# Nanobody substitutions against a Trichonephila clavipes DUF5641 protein

The target is a DUF5641 domain-containing protein from Trichonephila clavipes.

Target sequence, possibly a single domain: MENQLVLLKDLNTKPLDWPMGSILEVFPGSDGLVRVVNVKTSTGILKRAITKVVPLPIPVDPASVEKNI

Starting nanobody, numbered sequentially like the target: QVQLQESGGGLVQAGGSLRLSCTVSGRISSYSVMGWFRQAAGKGREFVAAMSVSNGSAYHTDSVKGRFTISKDSAKNTMYLQMNSLKPEDTAVYYCAHGGPVYNLRDRGQYNNWGQGTQVTVSS

All structures and binding effects here are predictions; none is measured.

## CDR1 and CDR2

With threonine in place of the binder's Ser29 and glutamate in place of its Ser30, binding is likely to be poorer than for the starting design, our initial reference. Position 29 only grazes the target either way. Glu30 lies against target Lys67 but loses serine's hydrogen bond to the target's Leu24 backbone. That loss may matter, though the two substitutions cannot be separated.

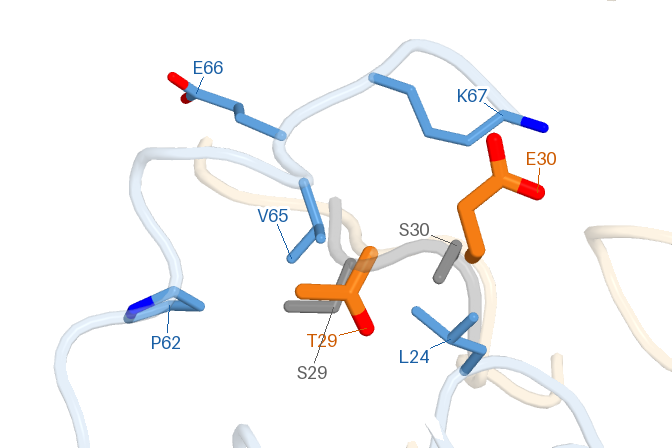
Glutamate at binder position 30 and threonine at 29 near target Leu24, Glu66 and Lys67, with old side chains gray, new ones orange and target residues blue. Here and below, any dashes link polar atoms that lie close in one sampled model; the description keeps to bonds found in a majority of the models.

Glutamate in place of Tyr59 is predicted to hinder binding severely. The CDR2 tyrosine rests on the target's Ser30, Asp31 and Gly32, whereas this candidate has no reliable docked structure. A charged group may suit that loop poorly, especially an acid beside Asp31.

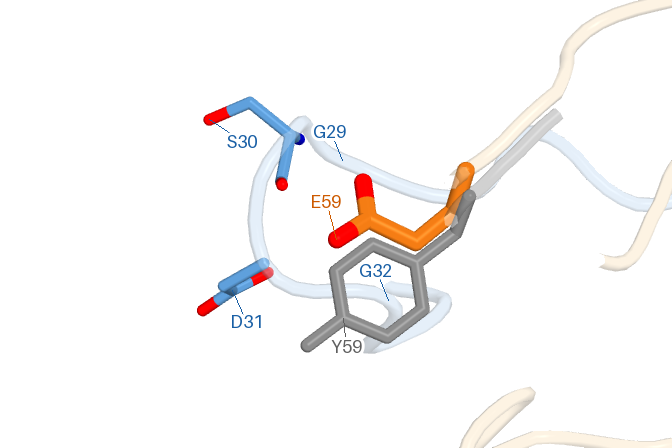
Glutamate in place of Tyr59, with target residues Gly29 to Gly32.

## CDR3 and neighboring positions

Threonine in place of Arg27, with phenylalanine in place of Leu105, yields a tighter predicted binder. Thr27 gives up arginine's contacts with target Glu66 and Lys67. Phe105 keeps leucine's contacts with target Pro28 and Gly32, including the backbone hydrogen bond to Gly32, and also reaches Val26 and Val34. Fuller coverage of this hydrophobic patch is a plausible cause, though neither substitution is tested alone. Both carry forward into the new reference.

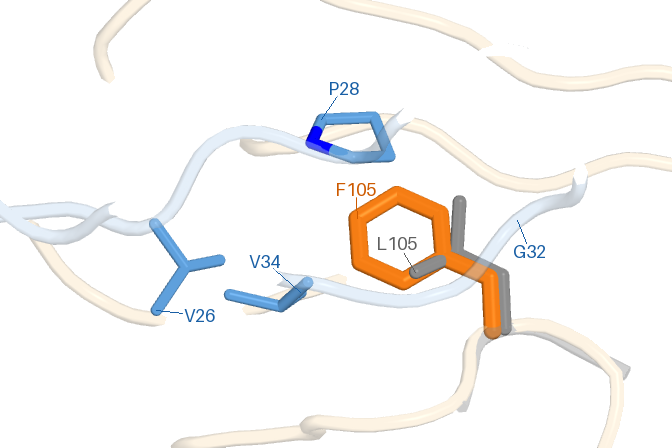
Phenylalanine in place of Leu105, with target Val26, Pro28, Gly32 and Val34.

If tryptophan is put in place of Val102, binding is likely to be much poorer. The valine only brushes target Val26 and Val34, and with tryptophan the model cannot place the binder confidently. The bulky ring may disturb CDR3's shape.

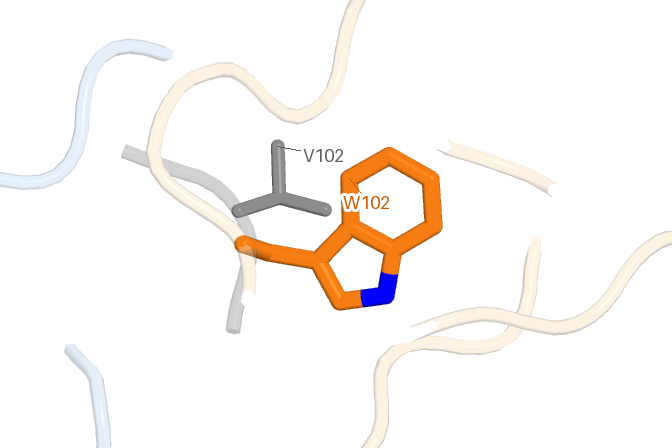
Tryptophan in place of Val102, with no target residue near enough to draw.

Tyrosine in place of Phe105 is expected to hinder binding greatly. The ring touches the same target residues and the backbone bond survives, so the contacts do not explain the drop. Perhaps the added hydroxyl is costly to bury against the target's valines.

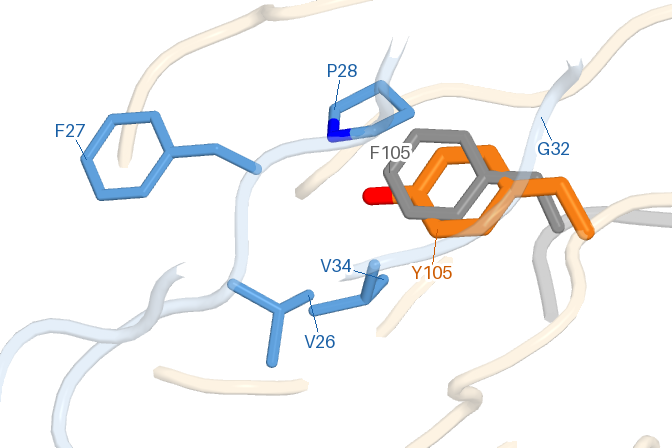
Tyrosine in place of Phe105, with target Val26, Phe27, Pro28, Gly32 and Val34.

Asparagine in place of Pro101, with histidine in place of Tyr103, yields a looser binder in the prediction. Asn101 loses proline's contact with target Gln4. His103 retains the backbone pairing with target Val34 but loses tyrosine's packing against Ile23, Val34 and Ile50. A smaller, more polar ring probably covers these hydrophobic side chains less well, though either substitution could be responsible.

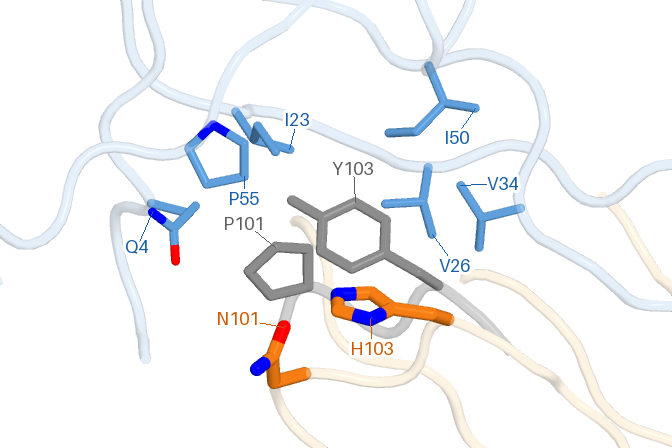
Histidine at binder position 103 and asparagine at 101, with target Gln4, Ile23, Val34 and Ile50.

## Around the target's strand and its adjoining loop

With arginine in place of Tyr59, binding is likely to be far poorer. Arginine donates hydrogen bonds to the backbone of target Pro28 and Gly29, but abandons tyrosine's packing on Asp31 and Gly32. Since glutamate also fares badly, this loop seems to prefer an uncharged partner.

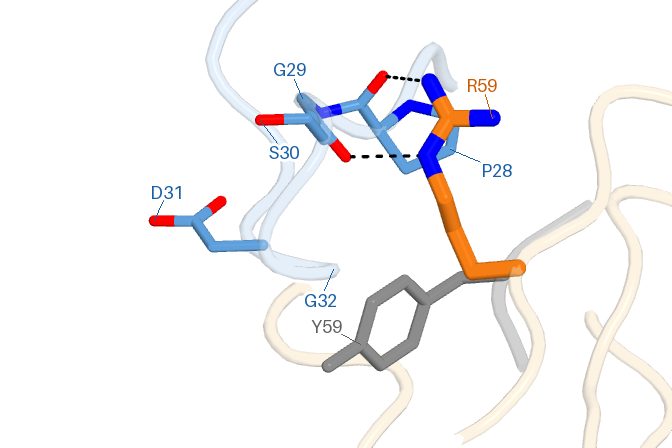
Arginine in place of Tyr59, with target residues Pro28 to Gly32.

Leucine in place of Val33, together with arginine in place of Ser54, is predicted to hinder binding sharply. In the reference, Val33 skims target Val26 and Ser54 hydrogen-bonds to target Glu25. Arginine could in principle pair with that glutamate, yet no trustworthy complex emerges. Either larger side chain may crowd the strand.

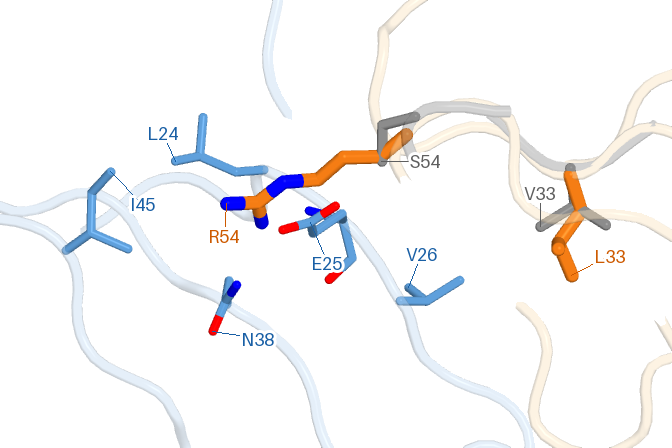
Arginine at binder position 54 and leucine at 33, overlaid on the reference pose near target Leu24, Glu25 and Val26.

Alanine in place of Ser57, with glutamine in place of Asn104, yields a much looser modelled binder. Ala57 meets target Pro28 as serine does, and Gln104 keeps asparagine's contact with target Leu33 while adding Gly32. Nothing in these contacts accounts for the loss.

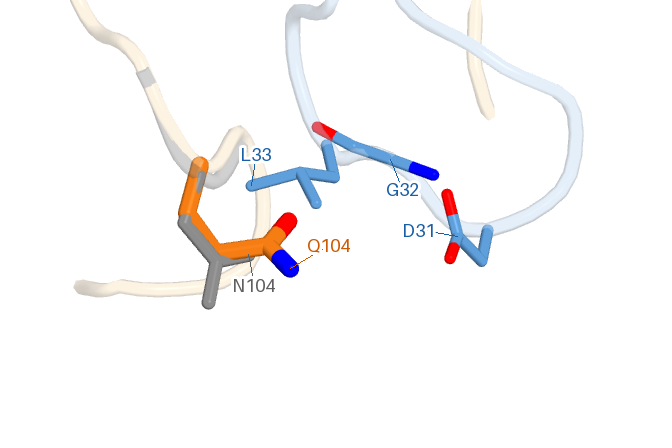
Glutamine in place of Asn104, with target Asp31, Gly32 and Leu33.

If isoleucine is put in place of Pro101, binding is likely to be much poorer. Both residues touch target Gln4, but the binder's Tyr103 now loses target Ile23. That contact also disappears in the Asn101 candidate, suggesting that proline's rigid backbone helps position CDR3.

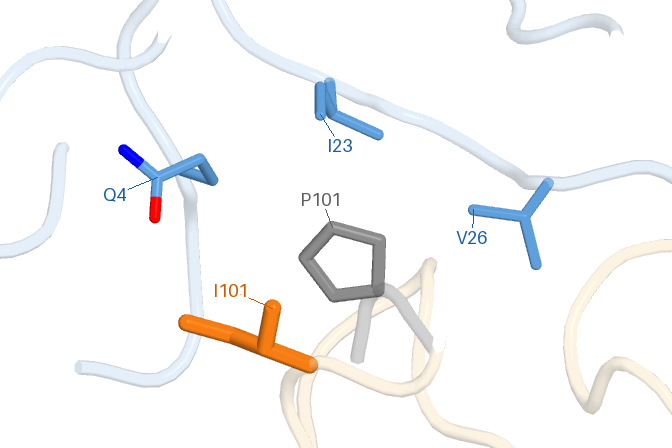
Isoleucine in place of Pro101, with target Gln4, Ile23 and Val26.

Phenylalanine in place of Ser57, with valine in place of Phe105, is expected to hinder binding heavily. The binder shifts, and Phe57 reaches target Phe27 as well as Pro28. Val105, however, no longer touches target Val26 or Val34. Uncovering that patch may be the main cost, although the pair leaves this uncertain.

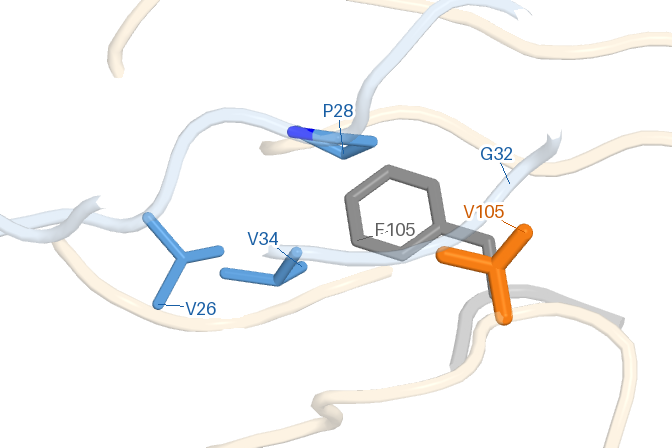
Valine in place of Phe105, with target Val26, Pro28, Gly32 and Val34.

## CDR1 and the target's N-terminus

Aspartate in place of the binder's Ser30 yields a looser predicted binder. The hydrogen bond to the target's Leu24 backbone gives way to a glancing contact, and the binder moves. Serine's hydroxyl can donate a hydrogen bond, which the carboxylates of aspartate and glutamate cannot; this may be why both lose it.

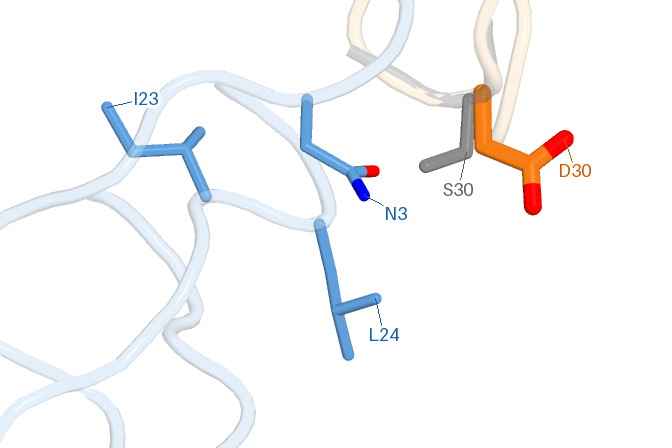
Aspartate in place of binder Ser30, with target Asn3, Ile23 and Leu24.

With histidine in place of Tyr31, binding is likely to be better. Histidine preserves tyrosine's packing on target Asn3, Gln4 and Ile23 and its backbone pairing with Leu24, and adds a hydrogen bond to the Gln4 backbone. The pose adjusts, and binder Ser30 gains a hydrogen bond to target Asn3. The compact polar ring appears to suit this polar segment, and the candidate becomes the reference.

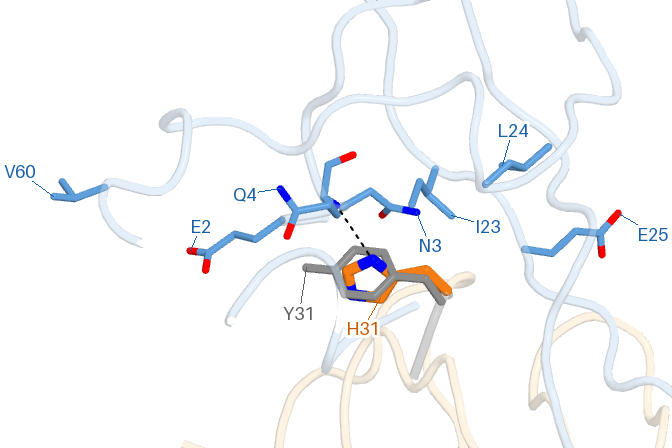
Histidine in place of Tyr31, with target Glu2, Asn3, Gln4, Ile23 and Leu24.

## Contacts across the three CDRs

Tyrosine in place of Ser57 is predicted to be binding-neutral. Like serine, it rests against target Pro28, and its ring finds no further partner. The position seems to tolerate bulk without profiting from it, and the reference keeps serine.

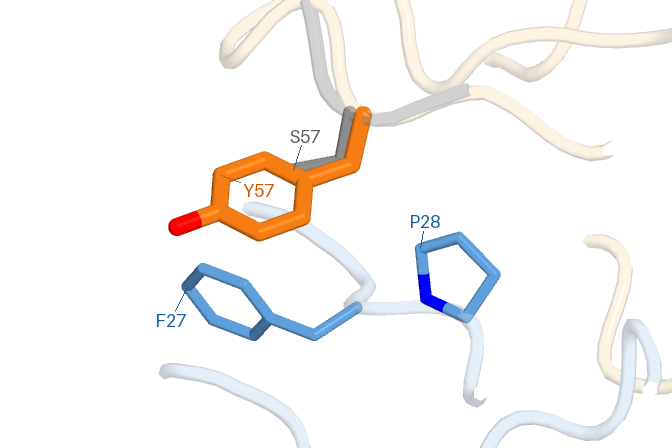
Tyrosine in place of Ser57, with target Phe27 and Pro28.

Glutamine in place of the binder's Ser30, with tyrosine in place of Asp107, yields a far looser binder in the model. Gln30 loses serine's hydrogen bonds to target Asn3 and Leu24, and binder His31 loses its bond to target Gln4. Glutamine can donate hydrogen bonds, so short length probably matters here too. Position 107 has no stable target contact with either residue, but could act indirectly.

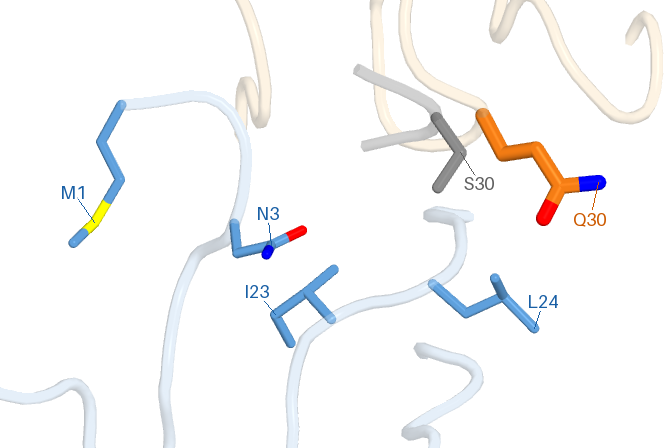
Glutamine in place of binder Ser30, with target Met1, Asn3, Ile23 and Leu24.

With glycine in place of Phe105 and serine in place of Arg106, binding is likely to be much poorer. No dependable pose remains. Arg106 only grazes target Asp31, whereas Phe105 covers the hydrophobic patch, so removing the ring is the likelier cause.

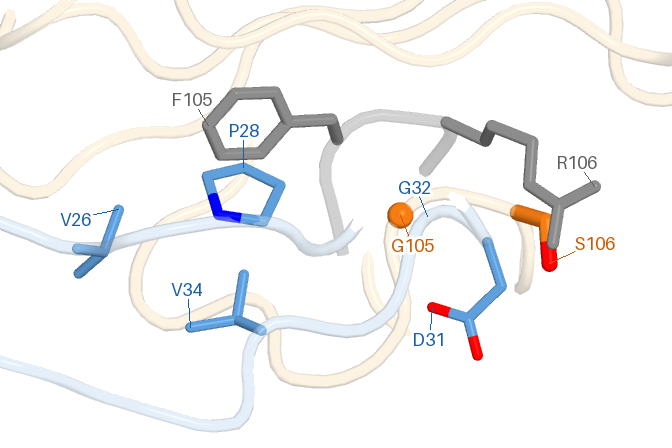
Glycine at binder position 105 and serine at 106, with target Val26, Pro28, Asp31, Gly32 and Val34.

Alanine in place of Ser54, with leucine in place of Tyr59, is computed to be binding-neutral. Ala54 trades the hydrogen bond to target Glu25 for simple packing. Leu59 still covers the target's Ser30 and Gly32, though not Asp31. Unless the effects cancel, neither serine's hydroxyl nor tyrosine's ring seems essential. The reference is unchanged.

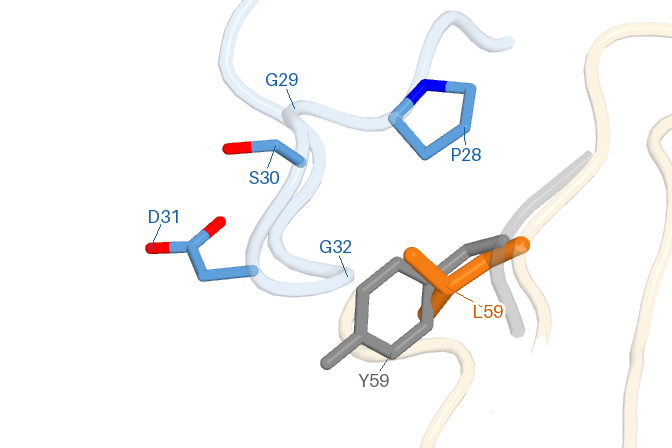
Leucine in place of Tyr59, with target residues Pro28 to Gly32.

## What this target wants from a binder

The best design carries Thr27, His31 and Phe105. It is predicted to bind far better than the starting nanobody, with a confidently modelled interface.

Final sequence: QVQLQESGGGLVQAGGSLRLSCTVSGTISSHSVMGWFRQAAGKGREFVAAMSVSNGSAYHTDSVKGRFTISKDSAKNTMYLQMNSLKPEDTAVYYCAHGGPVYNFRDRGQYNNWGQGTQVTVSS

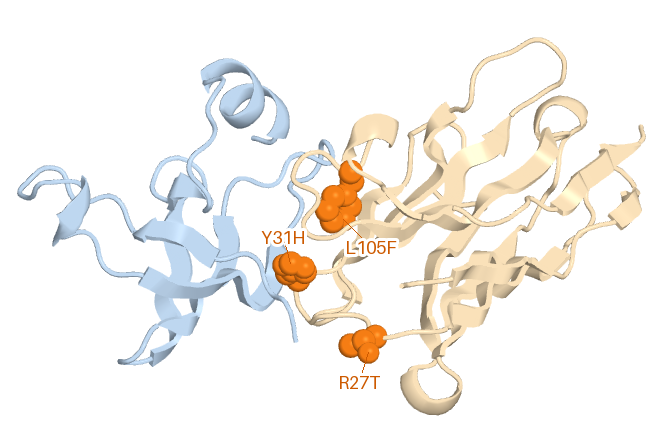
The whole final complex, with the target pale blue, the binder pale orange and side chains that differ from the start as orange spheres.

The predictions favor a binder that follows the target's Ile23–Phe27 strand and the loop running on to Val34, held by backbone pairing from binder positions 31, 103 and 105. In CDR1, they favor a short hydrogen-bond donor, serine, at 30 and histidine at 31, facing target Asn3, Gln4 and Leu24. In CDR3, they favor proline at 101, valine over tryptophan at 102, and phenylalanine at 105 against target Val26, Pro28 and Val34. Tyrosine at 103, covering target Ile23, Val34 and Ile50, also appears worth keeping.

In CDR2, Ser52 and Asn55 hydrogen-bond to the target's Val26 backbone, though neither is varied. Position 57 accepts serine or tyrosine, 54 appears to suit a small residue, and 59 an uncharged side chain large enough to lie across the target loop.

The predictions argue against charge at 59, acidic or longer side chains at 30, and a hydroxyl on the ring at 105. Candidates with valine or glycine at 105 also fare badly, though each carries another substitution.